The starting design is an antibody Fv, a paired heavy-chain and light-chain variable domain, with no reliably predicted position on its target, a helix-turn-helix protein from Alphaproteobacteria. All structures and binding effects described here are computed, not measured.

Target: MARAALGWSTADLAQRAEVGINTVNRFEAGQDARMSSVDKLKLVFRAAGVEFIDDARGEGVVKLRSDV

Starting design: VH: QVQLVQSGAEVKKPGASVKVSCKASGYTFTDYFMTWVRQAPGQGLEWMGWINPNDGLTNYAQRLQGRVTMTTDTSTSTAYMELRSLRSDDTAVYYCARGVYDERTGSLGIFDPWGQGTLVTVSS VL: DIQMTQSPSSLSASVGDRVTITCRASQSIKKDLNWYQQKPGKAPKLLISAASNLQSGVPSRFSGSGSGTDFTLTISSLQPDDFATYYCQQGFNISPTFGQGTKLEIK

In silico complex, binder last:
Amino acid sequence: MARAALGWSTADLAQRAEVGINTVNRFEAGQDARMSSVDKLKLVFRAAGVEFIDDARGEGVVKLRSDV
Amino acid sequence: QVQLVQSGAEVKKPGASVKVSCKASGYTFTDYFMTWVRQAPGQGLEWMGWINPNDGLTNYAQRLQGRVTMTTDTSTSTAYMELRSLRSDDTAVYYCARGVYDERTGSLGIFDPWGQGTLVTVSS
Amino acid sequence: DIQMTQSPSSLSASVGDRVTITCRASQSIKKDLNWYQQKPGKAPKLLISAASNLQSGVPSRFSGSGSGTDFTLTISSLQPDDFATYYCQQGFNISPTFGQGTKLEIK
Repeated sequence: MARAALGWSTADLAQRAEVGINTVNRFEAGQDARMSSVDKLKLVFRAAGVEFIDDARGEGVVKLRSDV
Repeated sequence: QVQLVQSGAEVKKPGASVKVSCKASGYTFTDYFMTWVRQAPGQGLEWMGWINPNDGLTNYAQRLQGRVTMTTDTSTSTAYMELRSLRSDDTAVYYCARGVYDERTGSLGIFDPWGQGTLVTVSS
Repeated sequence: DIQMTQSPSSLSASVGDRVTITCRASQSIKKDLNWYQQKPGKAPKLLISAASNLQSGVPSRFSGSGSGTDFTLTISSLQPDDFATYYCQQGFNISPTFGQGTKLEIK
């Protein structure tokens, strides 16, 4: 889980992305979330070097950027 | 050498628009956010927004929502900031800066380097 | 928005003095605080990231400390090249904000 690898709690991610904690929970569960809130979460993760990889089977995969 | 080079100074009338360019070199343009910051004469720094060149996602300062648009052209490694409906209090030096993440500390939004700045003067 | 308050707004000091500038955030930003130096007519220059990480090429007389809401920038022995305006900036969330600046002048 990308936020755990960054050392972030659910509340930490919510604060950094300026979204509600329920939005983070829905996003991580693969549930419906507002696109504007998903965009904010994407901005935070990409700023931290994390990229999303879409799975055609509907599974969300978060990959840490390996720049080492 | 990482470098950000901005377009030249502009003089505009109230109600017009301005578009400032920022050409990046010396790094992979799509790996980092581009940030815009302005500074009115004798005043402090004001964050305007940032853009992810990789997917075009933006976040703008609330004060500027509806008047600012940030874009990139990845083929030329150039970022653009457009400010519309200009007012005299938009007179400022406009900076671009590369947004850097420090994975060692987890710090977001580190701005390094900065462009040289672009003076935009809005007067009748 | 997270408010960043610097103190003092301006400061006069002599070469050789120890100078301390403070920055307070309106909520915890953990260690996500950056310091910049700006000289007249020039772009800001990053000095310190993540509260205490000195950037390459920055003299060792500069140091930073703090976490949570209270942060300091210290210049251990002021040099002529250090007279400038200093800004703190939070990099904690997607809406970064700057302190209002501290102008350091020669006495």

Residues are numbered sequentially along each chain, not by an antibody convention. Each trial is compared with the best design so far, initially the starting one.

Trial 1. Heavy-chain F33, in CDR-H1, has no known contacts while the pose is undefined. What does F33V do?

Result: The variant ranks worse and is dropped. Valine removes an aromatic ring, but with the pose still uncertain, no contact explains the decline.

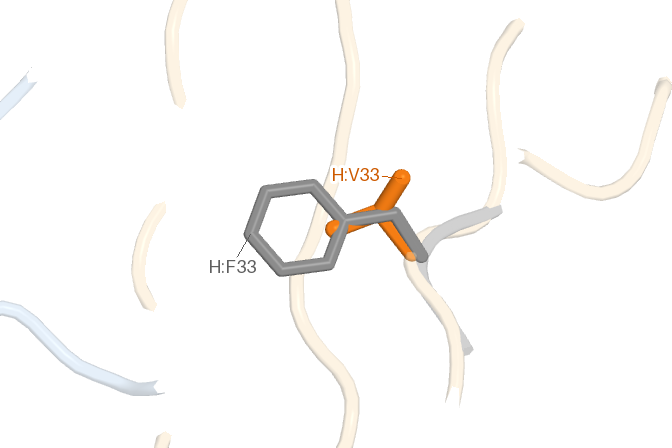
Heavy-chain F33V, with the old binder laid onto the new pose and no target residue near enough to draw; close-ups show old side chains in gray, new ones in orange and target residues in blue. Each close-up shows one of several predicted models, with close polar atoms joined by dashes; the text goes by what most predictions agree on, which may be fewer bonds.

Trial 2. Heavy-chain E103, in CDR-H3, also has no assignable partner. How does the smaller, uncharged serine of E103S fare?

Result: The mutation is predicted to be tolerated, with no real change, and is not kept. Serine only grazes target D67.

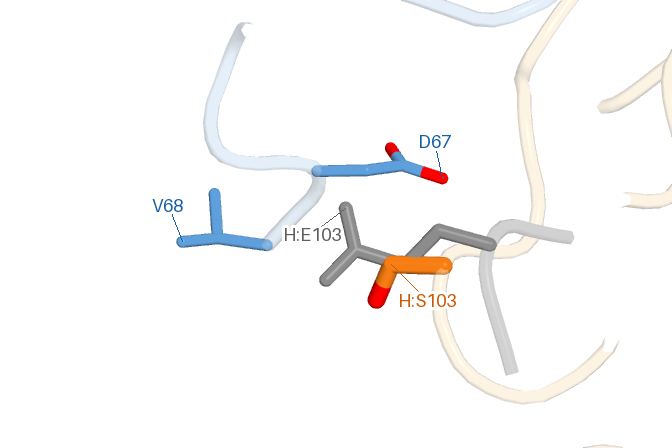
Heavy-chain E103S with target D67 and V68.

Trial 3. Light-chain D32 is an acidic CDR-L1 residue whose contacts cannot yet be read. What follows when D32G removes its side chain?

Result: The design ranks about the same and remains unplaced, so little is learned about this position. Aspartate stays.

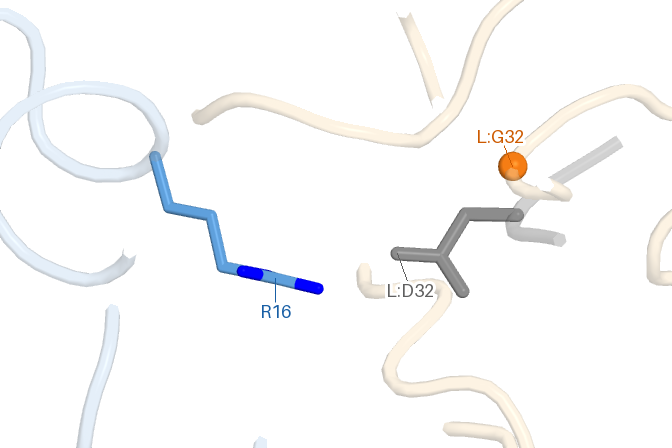
Light-chain D32G with target R16.

Trial 4. Light-chain F92, in CDR-L3, has no established contacts either. What is the effect of F92L, which trades aromatic for aliphatic?

Result: It scores below the starting design and is discarded. The ring may matter, but neither version has a dependable pose to show why.

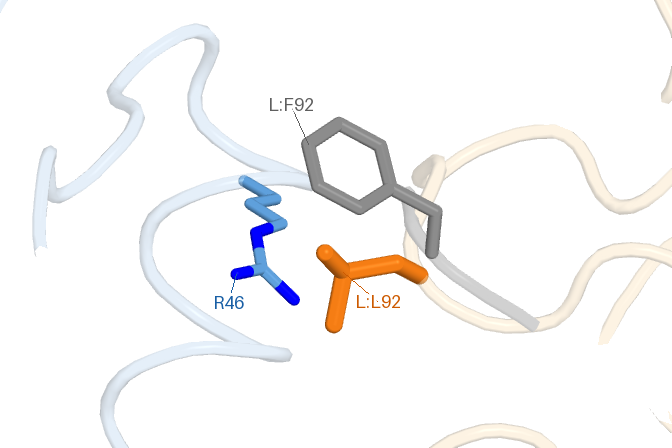
Light-chain F92L with target R46, the old binder laid onto the new pose.

Trial 5. Heavy-chain L57, in CDR-H2, likewise lacks a defined partner. How does L57Y, adding a ring and a hydroxyl, compare?

Result: Tyrosine is predicted to be damaging, and leucine remains. The complex is still too uncertain to suggest a cause.

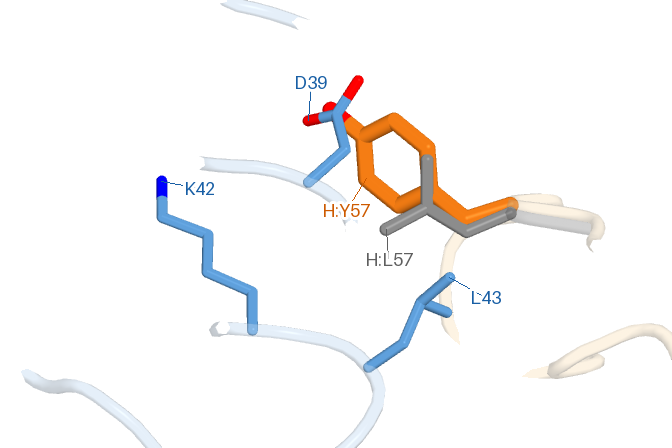
Heavy-chain L57Y with target D39, K42 and L43.

Trial 6. Neither heavy-chain E103 nor G106, both in CDR-H3, has known contacts in the starting design. What happens when E103S and G106P are combined?

Result: The pair ranks better and is carried forward, now with an interpretable pose. S103 rests against target S66 and makes a backbone hydrogen bond with it, while P106 meets target L6. Replacing flexible glycine with proline plausibly steadies the loop and supplies a small hydrophobic surface. Since E103S alone is neutral, proline seems important, although it may need the serine alongside it.

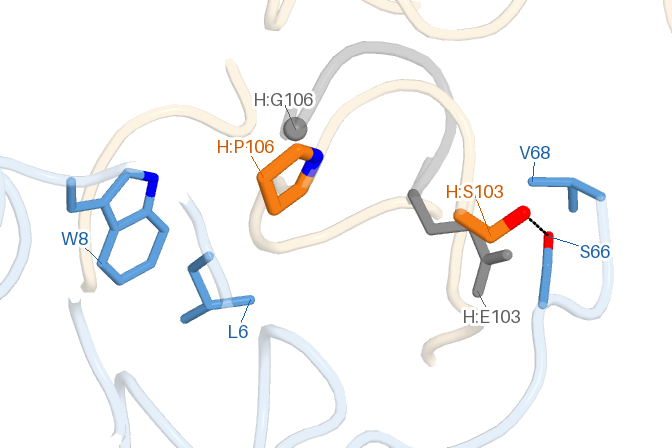
Heavy-chain E103S and G106P with target L6, W8, S66 and V68.

Trial 7. Heavy-chain L57 now lies against D39, K42 and L43 on a target helix. What does L57E do there?

Result: The variant scores far below the best design so far, loses its defined pose and is rejected. Glutamate could in principle pair with target K42, but it also brings negative charge near target D39 and gives up hydrophobic packing. With tyrosine also faring poorly earlier, the site seems to prefer a moderately sized nonpolar residue.

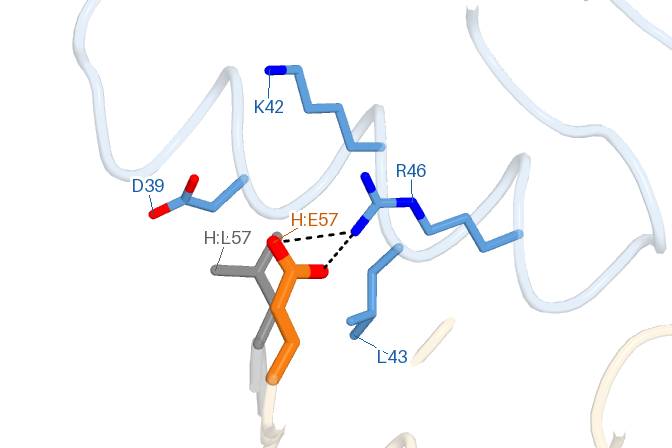
Heavy-chain L57E with target D39, K42, L43 and R46.

Trial 8. In the current design, heavy-chain F33 touches target L43, R46 and A47. How does F33V fare in this setting?

Result: The mutation is predicted to be advantageous and is kept. Valine touches only target A47, and heavy-chain N52 gains contact with target R46. Heavy-chain Y32 loses its packing and hydrogen bond with target D67, and heavy-chain L57 leaves target L43. The smaller side chain may let the helix seat more comfortably, though the contacts alone do not show it. The contrast with trial 1 suggests that this benefit depends on the remodelled CDR-H3.

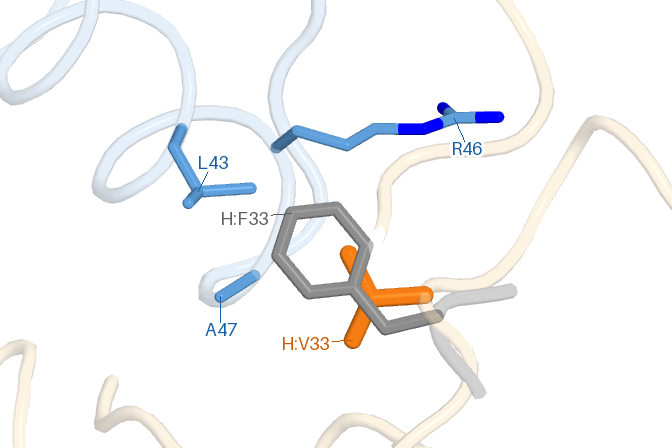
Heavy-chain F33V with target L43, R46 and A47.

Trial 9. Heavy-chain P106 sits against target L6. What comes of P106I, another hydrophobic side chain?

Result: Isoleucine ranks worse, so proline stays. The new residue keeps target L6 and also reaches target W8, so added contact is not enough. Proline's restraint on the backbone may be worth more than the extra packing.

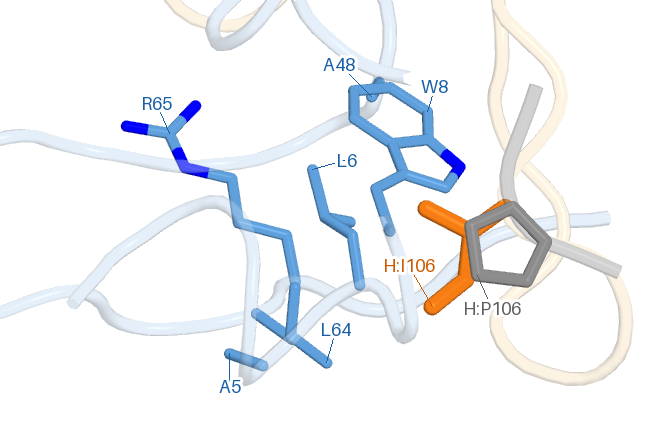
Heavy-chain P106I with target L6, W8, A48, L64 and R65.

Trial 10. With heavy-chain P106 still against target L6, how does the large aromatic ring of P106W compare?

Result: This substitution is predicted to be severely damaging and is dropped. Tryptophan still touches target L6, and heavy-chain Y101 picks up target S66, but heavy-chain V33 loses target A47. The bulk may displace neighbouring loops, on top of removing proline's rigidity.

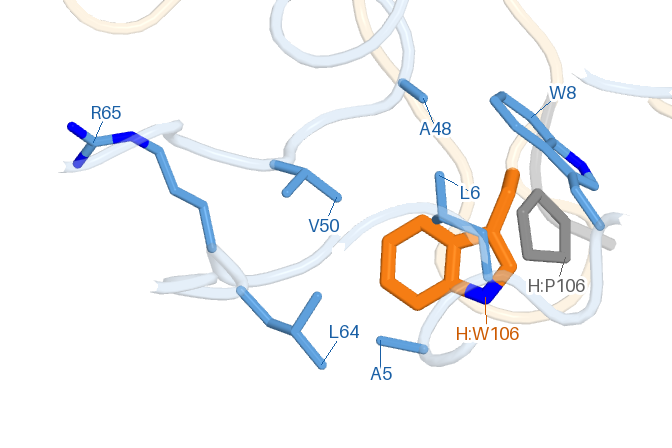
Heavy-chain P106W with target L6, W8, A48, V50, L64 and R65.

Trial 11. Heavy-chain P106 contacts target L6, while heavy-chain S107 only brushes target W8, R16, A47 and A48. What do P106E and S107T do together?

Result: The double mutant ranks far worse, has no reliable pose and is set aside. Losing proline and putting a charge beside a leucine would fit the earlier results at 106, but threonine's share cannot be separated.

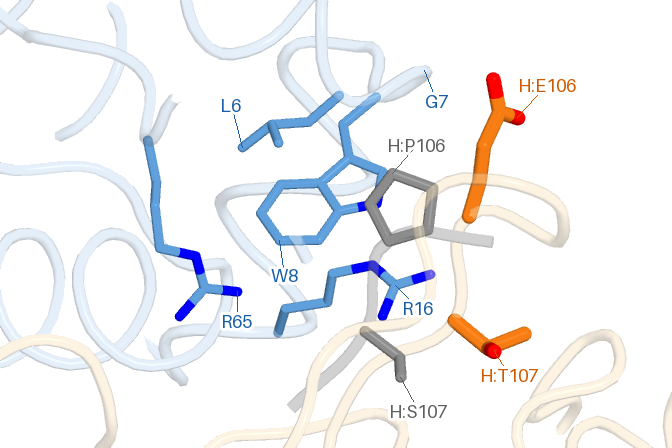
Heavy-chain P106E and S107T with target L6, G7, W8, R16 and R65.

Trial 12. Heavy-chain L108, in CDR-H3, covers target V44, A47 and A48. Light-chain F92 lies along target Q15 and R16, with a backbone hydrogen bond to R16. What is the effect of heavy-chain L108V with light-chain F92E?

Result: Together they score far below the best design so far, the pose becomes uncertain, and neither is kept. Valine may be too short for the hydrophobic patch, and glutamate, though opposite in charge to arginine, lacks phenylalanine's broad packing face. Either or both could be responsible.

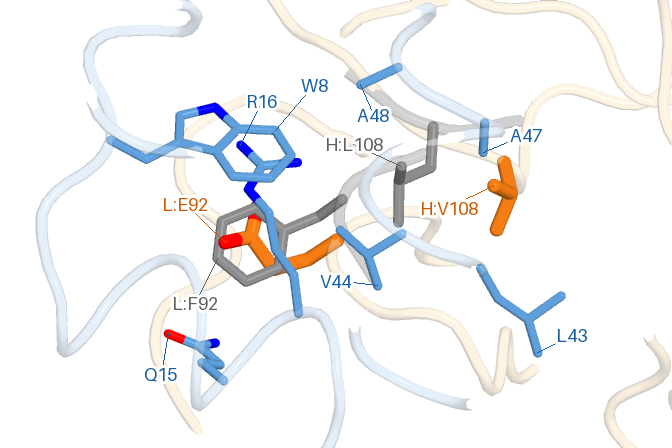
Heavy-chain L108V and light-chain F92E with target Q15, R16, V44, A47 and A48.

Trial 13. Light-chain N93, in CDR-L3, touches target R16 and hydrogen bonds to target E18. How does N93S fare?

Result: Serine is predicted to be tolerated, with no clear gain, so asparagine stays. The bond to target E18 survives, the packing against target R16 goes, and heavy-chain Y32 regains its hydrogen bond to target D67. Either small polar residue appears adequate.

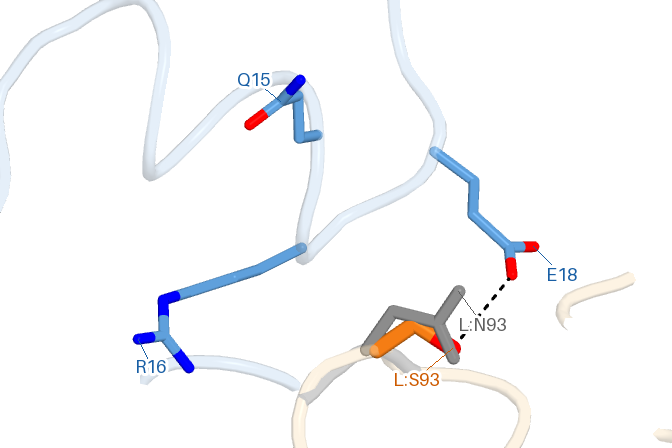
Light-chain N93S with target Q15, R16 and E18.

Trial 14. Heavy-chain V33 touches target A47, and light-chain G91, in CDR-L3, skims target R16. What follows from the heavy-chain reversion V33F combined with light-chain G91N?

Result: The combination ranks worse and is not adopted. Phenylalanine recovers target L43 and R46, and the contacts of heavy-chain Y32 and L57 lost in trial 8 return. However, heavy-chain N52 leaves target R46, light-chain I94 leaves target L43, and light-chain N91 finds no lasting partner. This agrees with a preference for valine at 33, though asparagine may contribute to the decline.

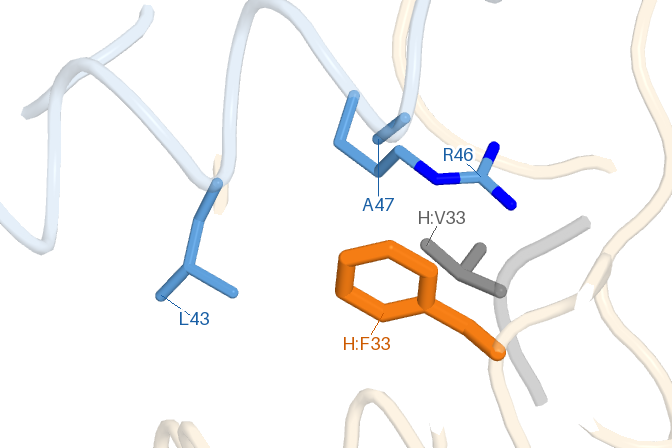
Heavy-chain V33F with target L43, R46 and A47.

Trial 15. Light-chain I94, in CDR-L3, makes a backbone-to-backbone hydrogen bond with target R16 and nestles among target A17, E18, K40, L43 and V44. What does I94W do?

Result: Tryptophan scores far below isoleucine and is rejected, leaving no trustworthy pose. Its ring is probably too large for this niche between target helices.

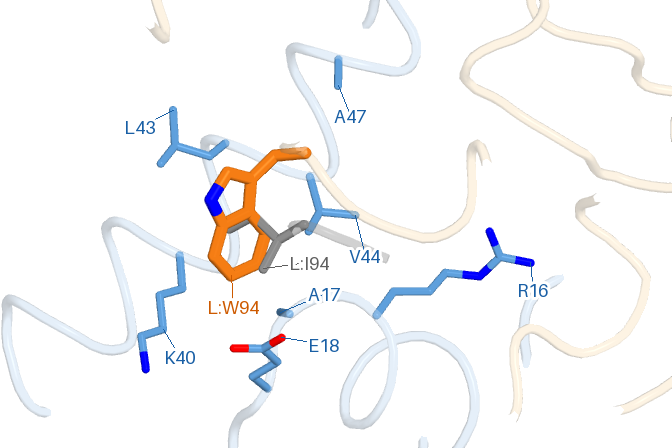
Light-chain I94W with target R16, A17, E18, K40, L43, V44 and A47.

Trial 16. Light-chain I94 retains those same contacts. How does I94L, which keeps the size but moves the branch point, compare?

Result: Leucine is predicted to be advantageous and joins the design. It preserves the backbone bond to target R16 and the packing against target E18, K40, L43 and V44, while releasing target A17. Heavy-chain Y32 and V100 gain contact with target D67, Y32 also by a hydrogen bond, and light-chain D1 no longer sits near the similarly charged target E18. Leucine's shape may fit the niche better and allow a small shift of the whole Fv.

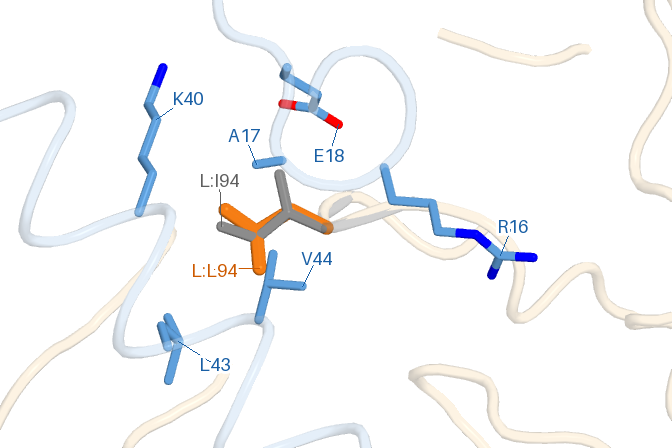
Light-chain I94L with target R16, A17, E18, K40, L43 and V44.

Trial 17. In CDR-H3, heavy-chain R104 hydrogen bonds to the backbone of target V68, and heavy-chain S107 lightly touches target R16, A47 and A48. What do R104Y and S107I do together?

Result: The pair is predicted to be strongly damaging and is dropped. Tyrosine holds no consistent target contact, and isoleucine merely grazes target A47 and A48. Heavy-chain P106 gains target W8 and light-chain L94 gains a backbone hydrogen bond to target E18, but heavy-chain V33 loses target A47. The lost arginine bond or crowding at 107 could each explain the drop.

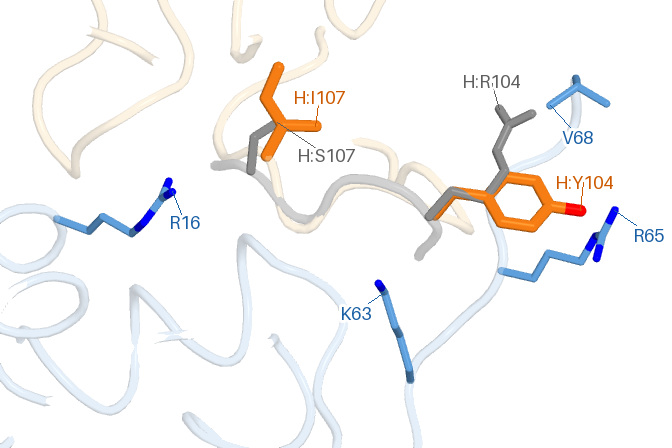
Heavy-chain R104Y and S107I with target R16, K63, R65 and V68.

The best design overall comes from trial 16 and carries heavy-chain F33V, E103S and G106P with light-chain I94L. It ranks far better than the start, with moderate confidence in its predicted interface.

Final design: VH: QVQLVQSGAEVKKPGASVKVSCKASGYTFTDYVMTWVRQAPGQGLEWMGWINPNDGLTNYAQRLQGRVTMTTDTSTSTAYMELRSLRSDDTAVYYCARGVYDSRTPSLGIFDPWGQGTLVTVSS VL: DIQMTQSPSSLSASVGDRVTITCRASQSIKKDLNWYQQKPGKAPKLLISAASNLQSGVPSRFSGSGSGTDFTLTISSLQPDDFATYYCQQGFNLSPTFGQGTKLEIK

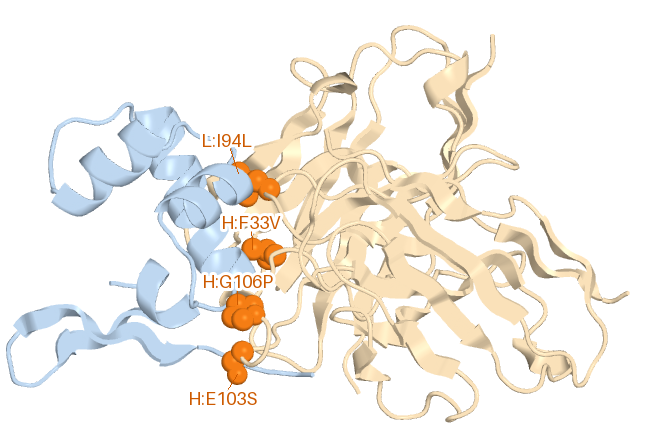
The whole final complex, with the target in pale blue, the binder in pale orange and side chains that differ from the start as orange spheres.

The predictions favor a binder that covers the target helix running from D39 to A48 with modestly sized hydrophobic side chains: valine at heavy-chain 33 and leucine at heavy-chain 57, heavy-chain 108 and light-chain 94. Heavy-chain W50 and Y101 add aromatic packing on target A47. Against target L6, proline at heavy-chain 106 is preferred to every alternative tried, probably for its rigidity and compactness.

Polar contacts surround this core in the model. Heavy-chain Y101, S103 and R104 hydrogen bond to the target's tail from S66 to V68, often through backbone atoms. Heavy-chain D31 forms salt bridges with target R46 and R65. Light-chain D32 pairs with target R16, light-chain K30 pairs with target D12, and light-chain S95 hydrogen bonds to target E18. Light-chain 92 appears to suit an aromatic ring along target Q15 and R16, while light-chain 93 accepts asparagine or serine. Several of these contacts, including the salt bridges, are not tested by mutation in this pose.

The predictions disfavor tryptophan at heavy-chain 106 or light-chain 94, and glutamate or tyrosine at heavy-chain 57. Enlarging heavy-chain S107 or shortening heavy-chain L108 is also suspect, though both are seen only in paired mutations. Overall, they favor a steady CDR-H3 and side chains that match the available space over ones that simply touch more of the target.